# Mutating a minibinder against a Pseudanabaena HEAT repeat protein

The target is a HEAT repeat domain-containing protein from an unclassified Pseudanabaena.

Target sequence: MNYSETLLKLCILGLKGDDPVVQQSAISNLGQLANTPYADSALEIILEVANSKKVTVRVQVASALRNFEDPRVESALVKLRNDSDYRVVAATLEWLT

Starting binder: SAAIQAERKKIAAIVLEVMPPKEAAKIRAEIKRLGRVSKSARRRMMDRMADYLEGTDHPPLRRQAQIMFRSAEEADDDDDD

Structure prediction before any mutation:
């Protein structure tokens, strides 16, 4: 049973649709693949939607990117940290205690 | 309607890949035998797939499948009824 591969396939399919709840869930679940053999594939998909016109998608991308240890994350977070929408910027910031 | 049914079939095809082949074959056979399945038969098949996923101890997969099936059902209700 390859549950991680199946999850990846479902997330790809969900992102092709136009339901924002499905899309947000898909991006969050792609983040859950960060410590699996599918991490590179999941990250590629997240980065593909990082430029979405939907603020809710960009916010979720910023949150999901934190799960990955990959050089591409830094450059993506720099762009999202300079986003025109403050909710996206806030999602890239680390919490202070 | 036809686009929604195609979407539902794609979701189901992916979920059936992780089910035991015997259980997956039963669901595929029911779909083929009925042709255009009734709303209640679709719900029963989705419940069986969701119940299987719940037993797999893979919450992200279960949640993603459930959300996508629910979204497809909501779209079908708006289009059909």
């Amino acid at each position: 049973m390859n549950y991680s591969e199946t999850l990846l396939k479902l997330c790809i399919l969900g992102l092709k649709g136009d339901d924002p709840v499905v899309q947000q869930s898909a991006i969050s679940n792609l983040g859950q693949l960060a410590n699996t053999p599918y991490a590179d594939s999941a990250l590629e998909i997240i980065l593909e939607v990082a430029n979405s016109k939907k603020v809710t998608v960009r916010v979720q991308v910023a949150s999901a990117l934190r799960n990955f240890e990959d050089p591409r994350v830094e450059s993506a977070l720099v762009k999202l940290r300079n986003d025109s929408d403050y909710r996206v910027v806030a999602a890239t910031l680390e919490w202070l205690t | 309607s036809a686009a929604i049914q195609a979407e539902r079939k794609k979701i189901a095809a992916i979920v059936l890949e992780v089910m035991p082949p015997k259980e997956a074959a039963k669901i595929r056979a029911e779909i083929k035998r009925l042709g255009r399945v009734s709303k209640s038969a679709r719900r029963r098949m989705m419940d069986r797939m969701a119940d299987y996923l719940e037993g797999t101890d893979h919450p992200p997969l279960r949640r993603q499948a459930q959300i996508m099936f629910r979204s497809a059902e909501e779209a079908d209700d708006d289009d059909d009824d």

All structures and binding outcomes here come from computation, and nothing has been measured.

## Trial 1: I11V, Y52F, P60A

Binder I11 grazes target L10 and L13, Y52 grazes target M1 and Y3, and P60 meets target Q32 while its backbone hydrogen-bonds to N29. Is predicted binding worse after I11V, Y52F and P60A?

No, it is about the same, and the starting design remains the running best. V11 rests against target L13 and F52 against Y3, while A60 touches N29 and Q32 without the hydrogen bond. The gains and the loss may cancel.

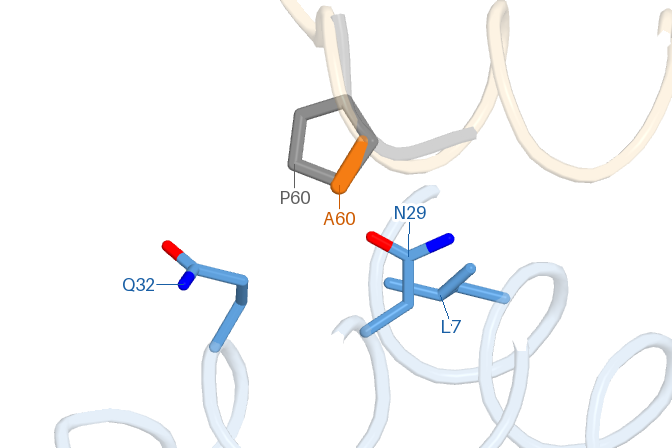
P60A, with the old side chain gray, the new one orange, and target L7, N29 and Q32 blue. Each close-up shows one of several predicted models, with close polar atoms joined by dashes; some don't hold up in repeat predictions, and the text doesn't count them.

## Trial 2: H58L, I67Y, M68Q

The binder's loop residue H58 touches target Y3. In helix 4, I67 meets target V22, and M68 covers L10, L13, G14 and V22. Where would H58L, I67Y and M68Q move predicted binding?

Sharply downward. The variant cannot be placed reliably, so its contacts are unknown. One possible cause is polar glutamine facing a greasy patch.

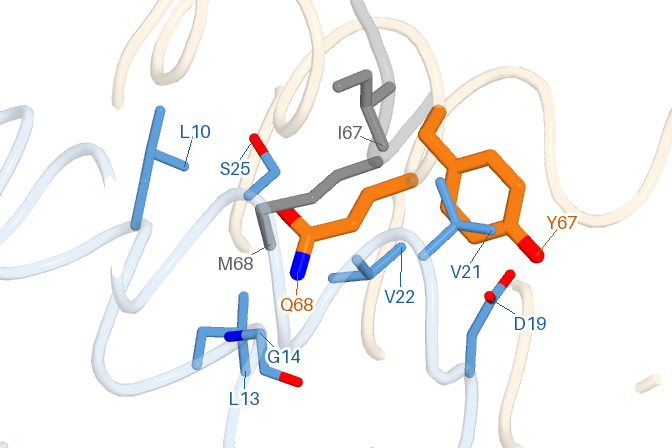
M68Q and I67Y overlaid on the earlier pose, with target L10, L13 and V22.

## Trial 3: T56W, H58I, M68H

Binder T56 and H58 both touch target Y3, and M68 covers the patch around target L10. Which way does affinity move with T56W, H58I and M68H?

The prediction is far lower, with no dependable pose. Tryptophan may crowd the loop, or histidine may suit the nonpolar patch poorly, but the effects cannot be separated.

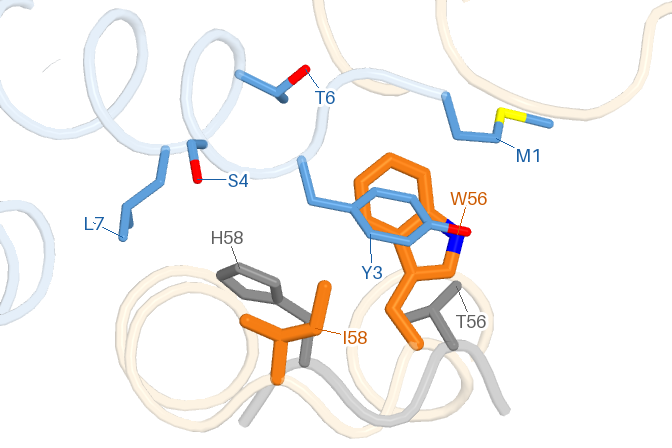
T56W and H58I overlaid on the earlier pose, with target Y3, T6 and L7.

## Trial 4: E7F, I11T

In binder helix 1, E7 has no lasting target contact, and I11 grazes target L10 and L13. How does predicted affinity change with E7F and I11T?

It rises, and both mutations enter the running best. F7 lies against target L13, T11 keeps the faint contacts, and binder Q64 gains target L10. Covering a leucine with an aromatic ring plausibly helps, though neither mutation is tested alone.

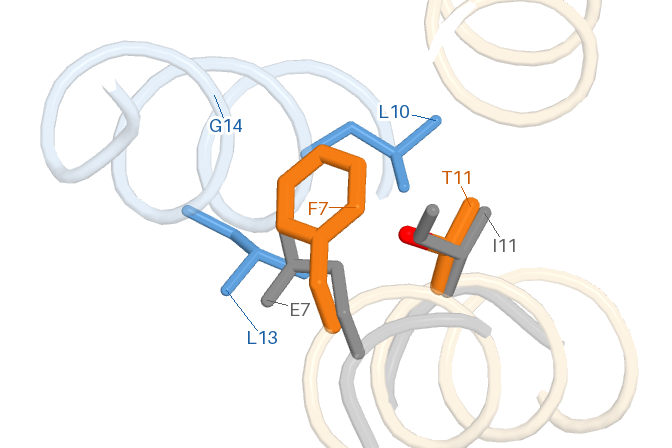
I11T and E7F with target L10, L13 and G14.

## Trial 5: F7A, Q64F, I67K

Binder F7 touches target L13, and I67 now meets V21 and S25. Binder Q64 nestles against target L7, L10 and C11, hydrogen-bonding to S25, N29 and the A26 backbone. What is the expected effect of F7A, Q64F and I67K?

Binding is expected to weaken. A7 only brushes target L13, K67 meets V22 and S25, and F64 occupies the glutamine's site without its hydrogen bonds. Losing those bonds or the cover over L13 could explain the decline.

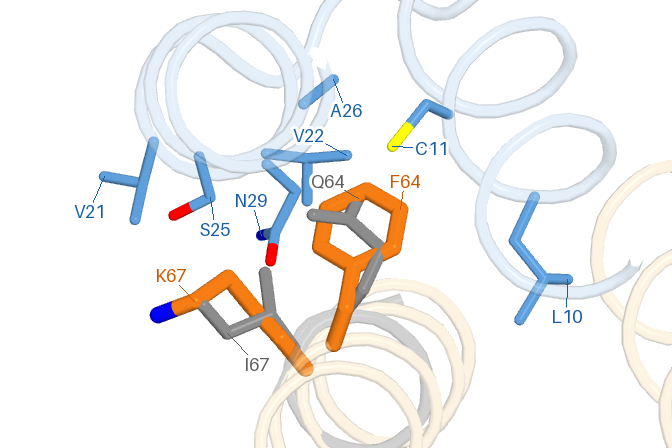
Q64F and I67K with target L10, V22, S25 and N29.

## Trial 6: K10E, P60A, A72I

Binder K10 leans on target L13, P60 engages target N29 and Q32, and A72 has no regular partner. Would K10E, P60A and A72I leave predicted binding unaffected?

Yes, essentially, and they are not kept. E10 still touches target L13, A60 grazes L7 and N29, and I72 stays off the interface. The contact at position 10 may depend on side-chain carbons more than charge.

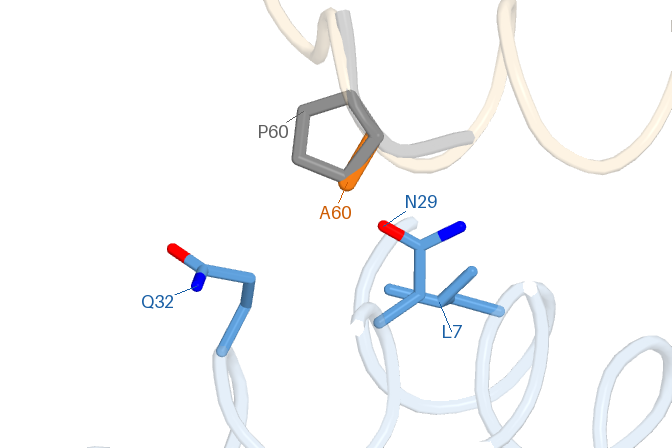
P60A with target L7, N29 and Q32.

## Trial 7: K10V, T11I, R63Q

Binder K10 touches target L13, T11 grazes target L10 and L13, and R63 brushes target N29. Is predicted binding worse after K10V, T11I and R63Q?

Yes, much worse. V10 and I11 both meet target L13, and Q63 brushes S25 and N29. Binder Q64 loses target L10, and binder E74 approaches the similarly negative target D19. These modest shifts do not explain so large a drop.

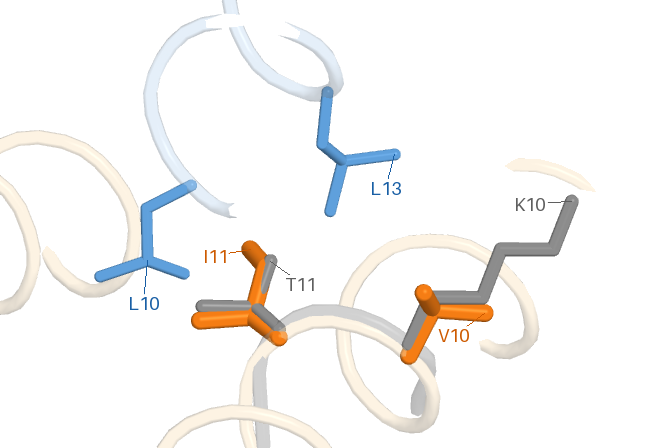
T11I and K10V with target L10 and L13.

## Trial 8: P60A, I67A, A72I

Along binder helix 4, P60 engages target N29 and Q32, I67 meets V21 and S25, and A72 makes no lasting contact. If the running best acquires P60A, I67A and A72I, where does predicted binding go?

Upward, and all three are carried forward. A60 touches target N29 and Q32, A67 grazes V22 and S25, and I72 remains unengaged. Binder V15 gains target L10 and R63 hydrogen-bonds to target N29, although M68 loses some contact and E74 nears target D19. A smaller residue 67 may let the helix settle, but trial 6 also carries K10E, so that comparison does not isolate it.

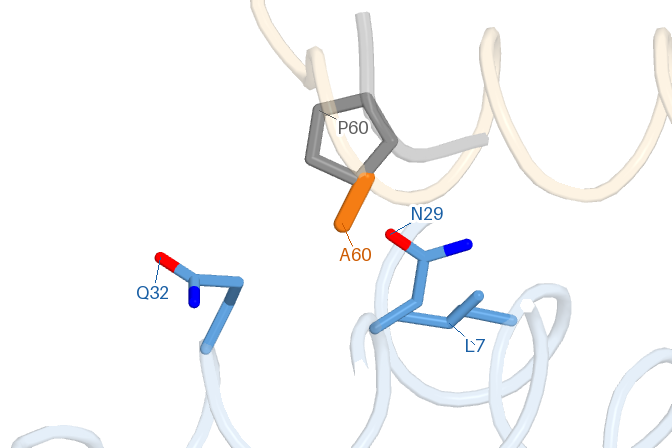
P60A beside target L7, N29 and Q32.

## Trial 9: F7I, V18A, Y52G

Binder F7 covers target L13 and G14, V18 meets target Y3 and T6, and Y52 in helix 3 hydrogen-bonds to Y3. Which way does affinity move with F7I, V18A and Y52G?

Steeply downward in the model. The binder sits differently, and none of the new residues holds a contact. Shrinking these side chains probably removes support at both ends of the interface.

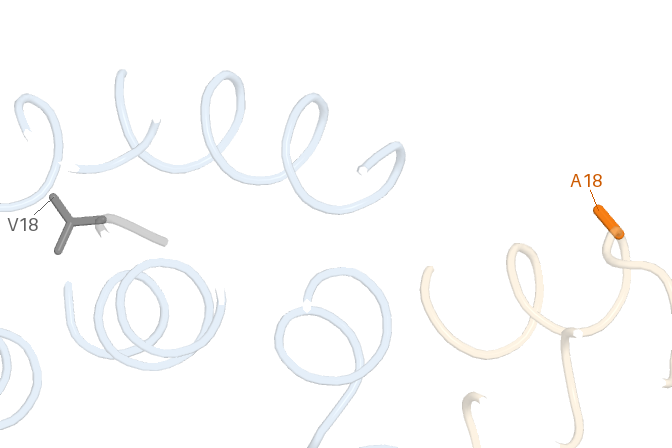
V18A, with the old binder overlaid on the new pose and no target residue near enough to draw.

## Trial 10: F7M, R63Q, Q64L

Binder F7 covers target L13 and G14, R63 hydrogen-bonds to target N29, and Q64 bonds to S25, A26 and N29. What happens to predicted affinity with F7M, R63Q and Q64L?

It falls a long way. M7 retains target L13, Q63 disengages, and L64 touches target L10, C11, S25 and A26 without hydrogen bonds. As with phenylalanine, nonpolar bulk seems a poor substitute for the glutamine amide, though the other mutations may contribute.

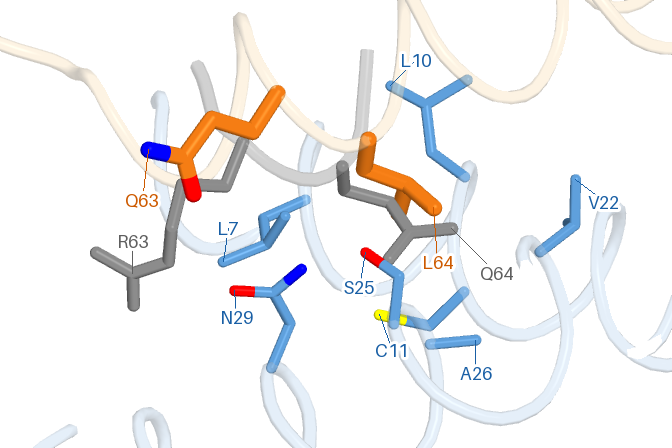
Q64L and R63Q with target C11, S25, A26 and N29.

## Trial 11: F7Y, A60E

Binder F7 lies over target L13 and G14, and A60 touches target N29 and Q32. What effect should be expected from F7Y and A60E?

Essentially none is predicted, so the running best stands. Y7 keeps target L13, while E60 adds target L7 and a backbone hydrogen bond to N29. Binder R63 loses its own bond to N29, perhaps making an even trade.

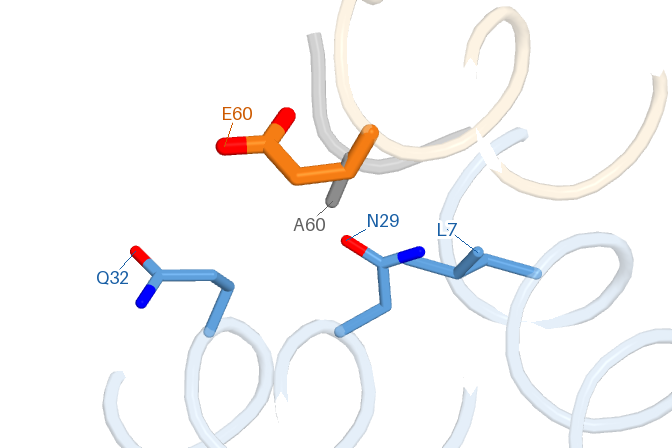
A60E with target L7, N29 and Q32.

## Trial 12: V15F, E17A, A67S

Binder V15 touches target L10, E17 forms a salt bridge with target K9, and A67 grazes target V22 and S25. Is binding unaffected by V15F, E17A and A67S?

No, it is predicted to drop greatly. F15 only brushes target L10, A17 meets target M1, and S67 keeps the faint contacts. Binder V18 and Y52 lose their hold on target Y3. The missing charge pair, or a bulky ring displacing helix 1, may be responsible.

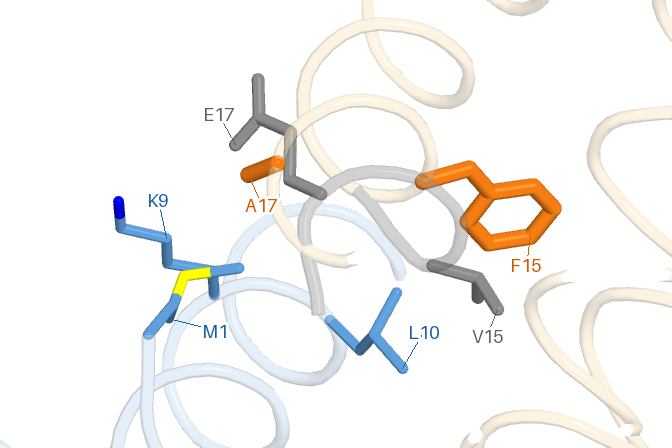
E17A and V15F with target M1, K9 and L10.

## Trial 13: K10R, A60V

Binder K10 rests on target L13, and A60 on target N29 and Q32. Does the design bind worse after K10R and A60V?

Yes, according to the prediction. R10 keeps target L13 and V60 adds target L7, but binder R63 loses its hydrogen bond. That bond also disappears in trial 11 without net cost, so the contacts leave this result unexplained.

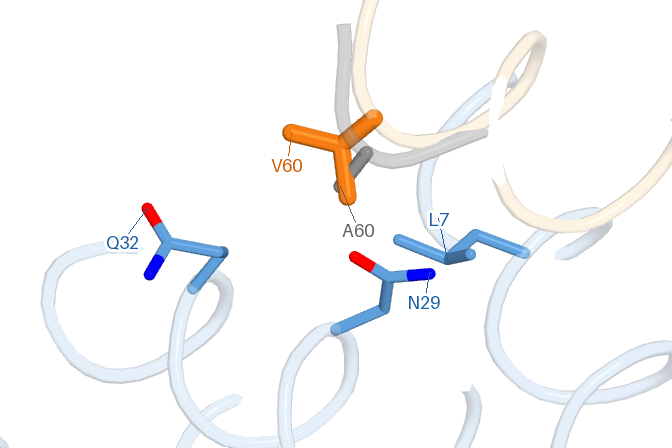
A60V with target L7, N29 and Q32.

## Trial 14: R8F, T56V, R62L

Binder T56 touches target Y3, while R8 in helix 1 and R62 in helix 4 have no stable target partners. Where would R8F, T56V and R62L take predicted binding?

Upward, and all three join the running best. V56 still touches target Y3, binder Y52 loses its hydrogen bond there, and F8 and L62 remain off the interface. Valine may suit the aromatic ring better, or replacing the arginines may act through the binder's fold or charge. The contacts do not settle this.

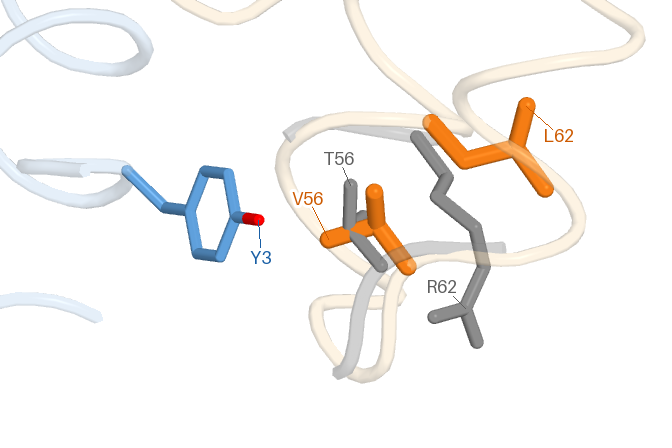
T56V and R62L with target Y3.

## Trial 15: F7Y, M19K, L61M

Binder F7 touches target L13, loop residue M19 has no lasting contact, and L61 fits against target Y3, T6 and L7. Which way does affinity go with F7Y, M19K and L61M?

Far down, by prediction, and the pose becomes uncertain. Since F7Y appears tolerated in trial 11, the altered shape at 61 or the new charge at 19 is the likelier cause.

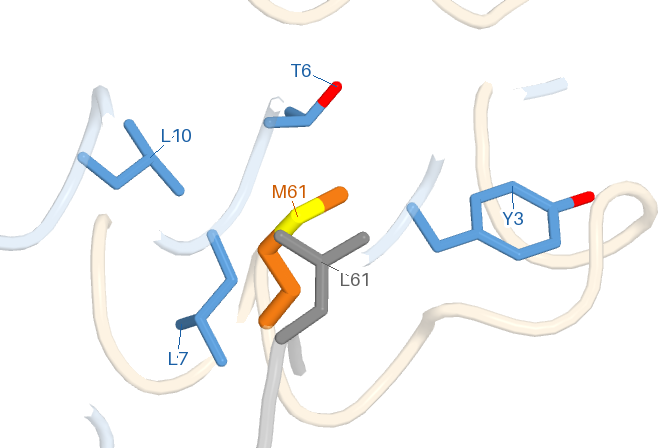
L61M overlaid on the earlier pose, with target Y3, T6, L7 and L10.

## Trial 16: T11I, A60P, A65G

Binder T11 grazes target L10 and L13, and A65 grazes L10. Binder A60 meets target N29 and Q32, now with a backbone hydrogen bond to N29. How does predicted affinity respond to T11I, A60P and A65G?

It holds steady, and the mutations are not kept. I11 reaches target L13, while P60 and G65 preserve the earlier contacts. Proline and alanine appear to serve similarly at this end of helix 4.

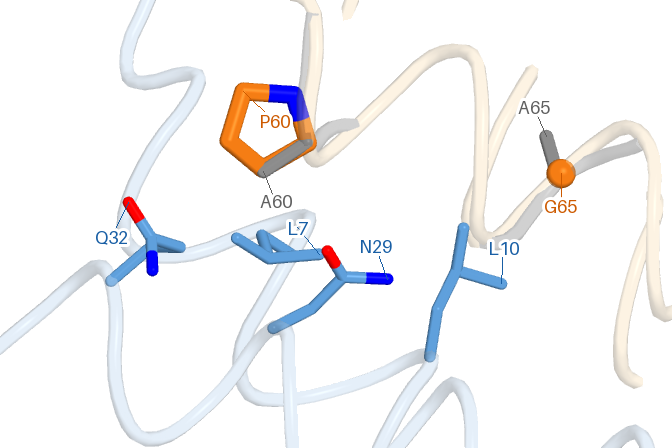
A60P and A65G with target L7, L10, N29 and Q32.

## Trial 17: F7G, T11V, H58L

Binder F7 covers target L13, T11 brushes target L10 and L13, and H58 touches target Y3. What are F7G, T11V and H58L expected to do?

They are expected to diminish binding severely, and no reliable pose emerges. Glycine removes the ring and may loosen helix 1, while leucine may not reproduce histidine's fit in the loop.

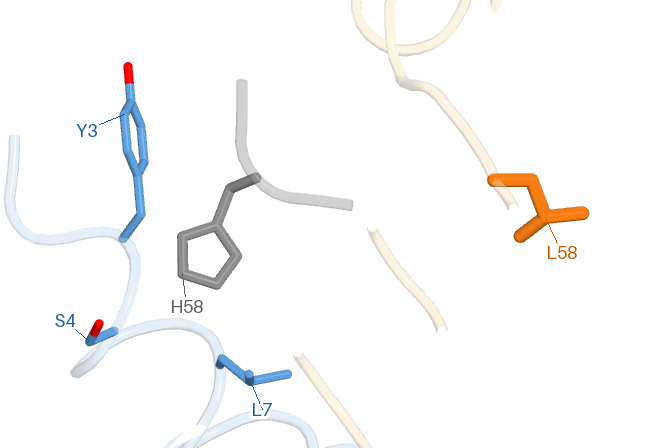
H58L overlaid on the earlier pose, with target Y3, S4 and L7.

## Trial 18: L61Y, Q64T

Binder L61 sits against target Y3, T6 and L7, and Q64 hydrogen-bonds to target S25, A26 and N29. Would L61Y and Q64T leave binding unchanged?

No, predicted binding plunges, with no trustworthy placement. Tyrosine may be too large for the leucine's site, and threonine too short to reach the glutamine's partners.

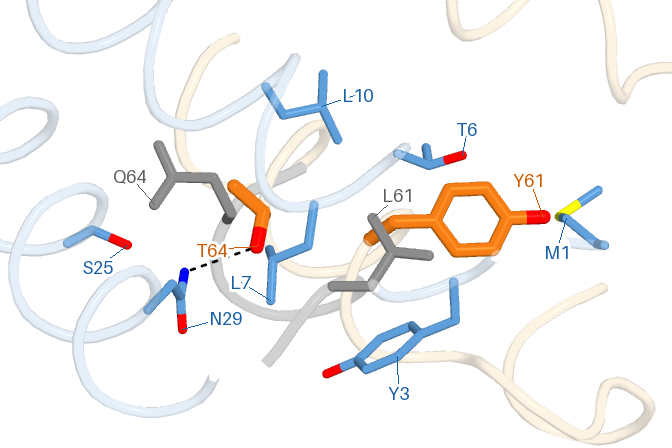
Q64T and L61Y with target Y3, L7, S25 and N29.

## Trial 19: H58V, R63L, A67L

Binder H58 touches target Y3, R63 hydrogen-bonds to target N29, and A67 grazes target V22 and S25. Is predicted binding poorer after H58V, R63L and A67L?

Yes, far poorer, and the new contacts cannot be assigned. Leucine cannot supply arginine's side-chain hydrogen bond. Every variant replacing H58 also fares badly, suggesting that it matters, although it never changes alone.

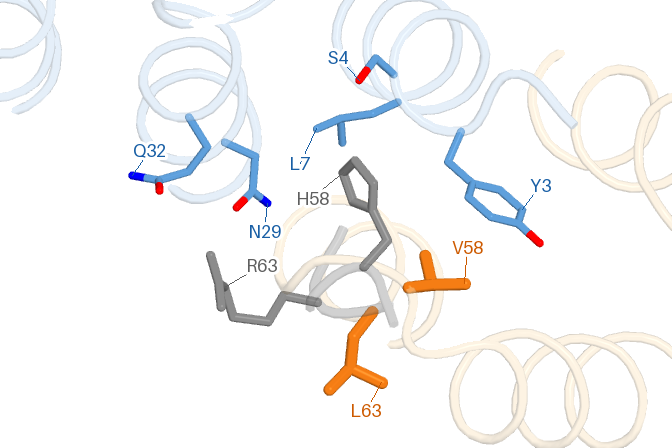
H58V and R63L overlaid on the earlier pose, with target Y3, L7 and N29.

## What does this target want from a binder?

The overall best is the trial 14 design, which carries E7F, R8F, I11T, T56V, P60A, R62L, I67A and A72I and is predicted to bind far better than the start.

Final binder: SAAIQAFFKKTAAIVLEVMPPKEAAKIRAEIKRLGRVSKSARRRMMDRMADYLEGVDHPALLRQAQAMFRSIEEADDDDDD

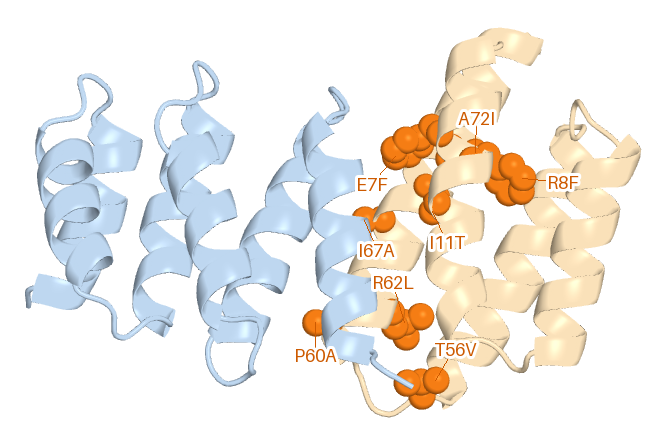
The final complex, with the target pale blue, the binder pale orange and side chains that differ from the start as orange spheres.

The predictions favor nonpolar cover over target Y3, T6, L7, L10 and L13. Binder helix 1 supplies an aromatic residue at 7 and aliphatic I14, V15 and V18, helix 4 adds L61 and M68, and the loop sets V56 and H58 against target Y3.

They also favor well-placed polar groups: binder Q64 bonding to target S25, A26 and N29, E17 pairing with target K9, R63 reaching target N29, and S71 bonding to target D19. Alanine suffices at binder position 67, and position 60 accepts alanine, proline or glutamate.

The predictions argue against replacing binder H58, L61 or Q64, putting polar residues at 68, adding bulk at 15, removing the charge at 17, or cutting positions 7 and 18 down to tiny side chains. Because every trial combines mutations, each of these preferences remains an inference.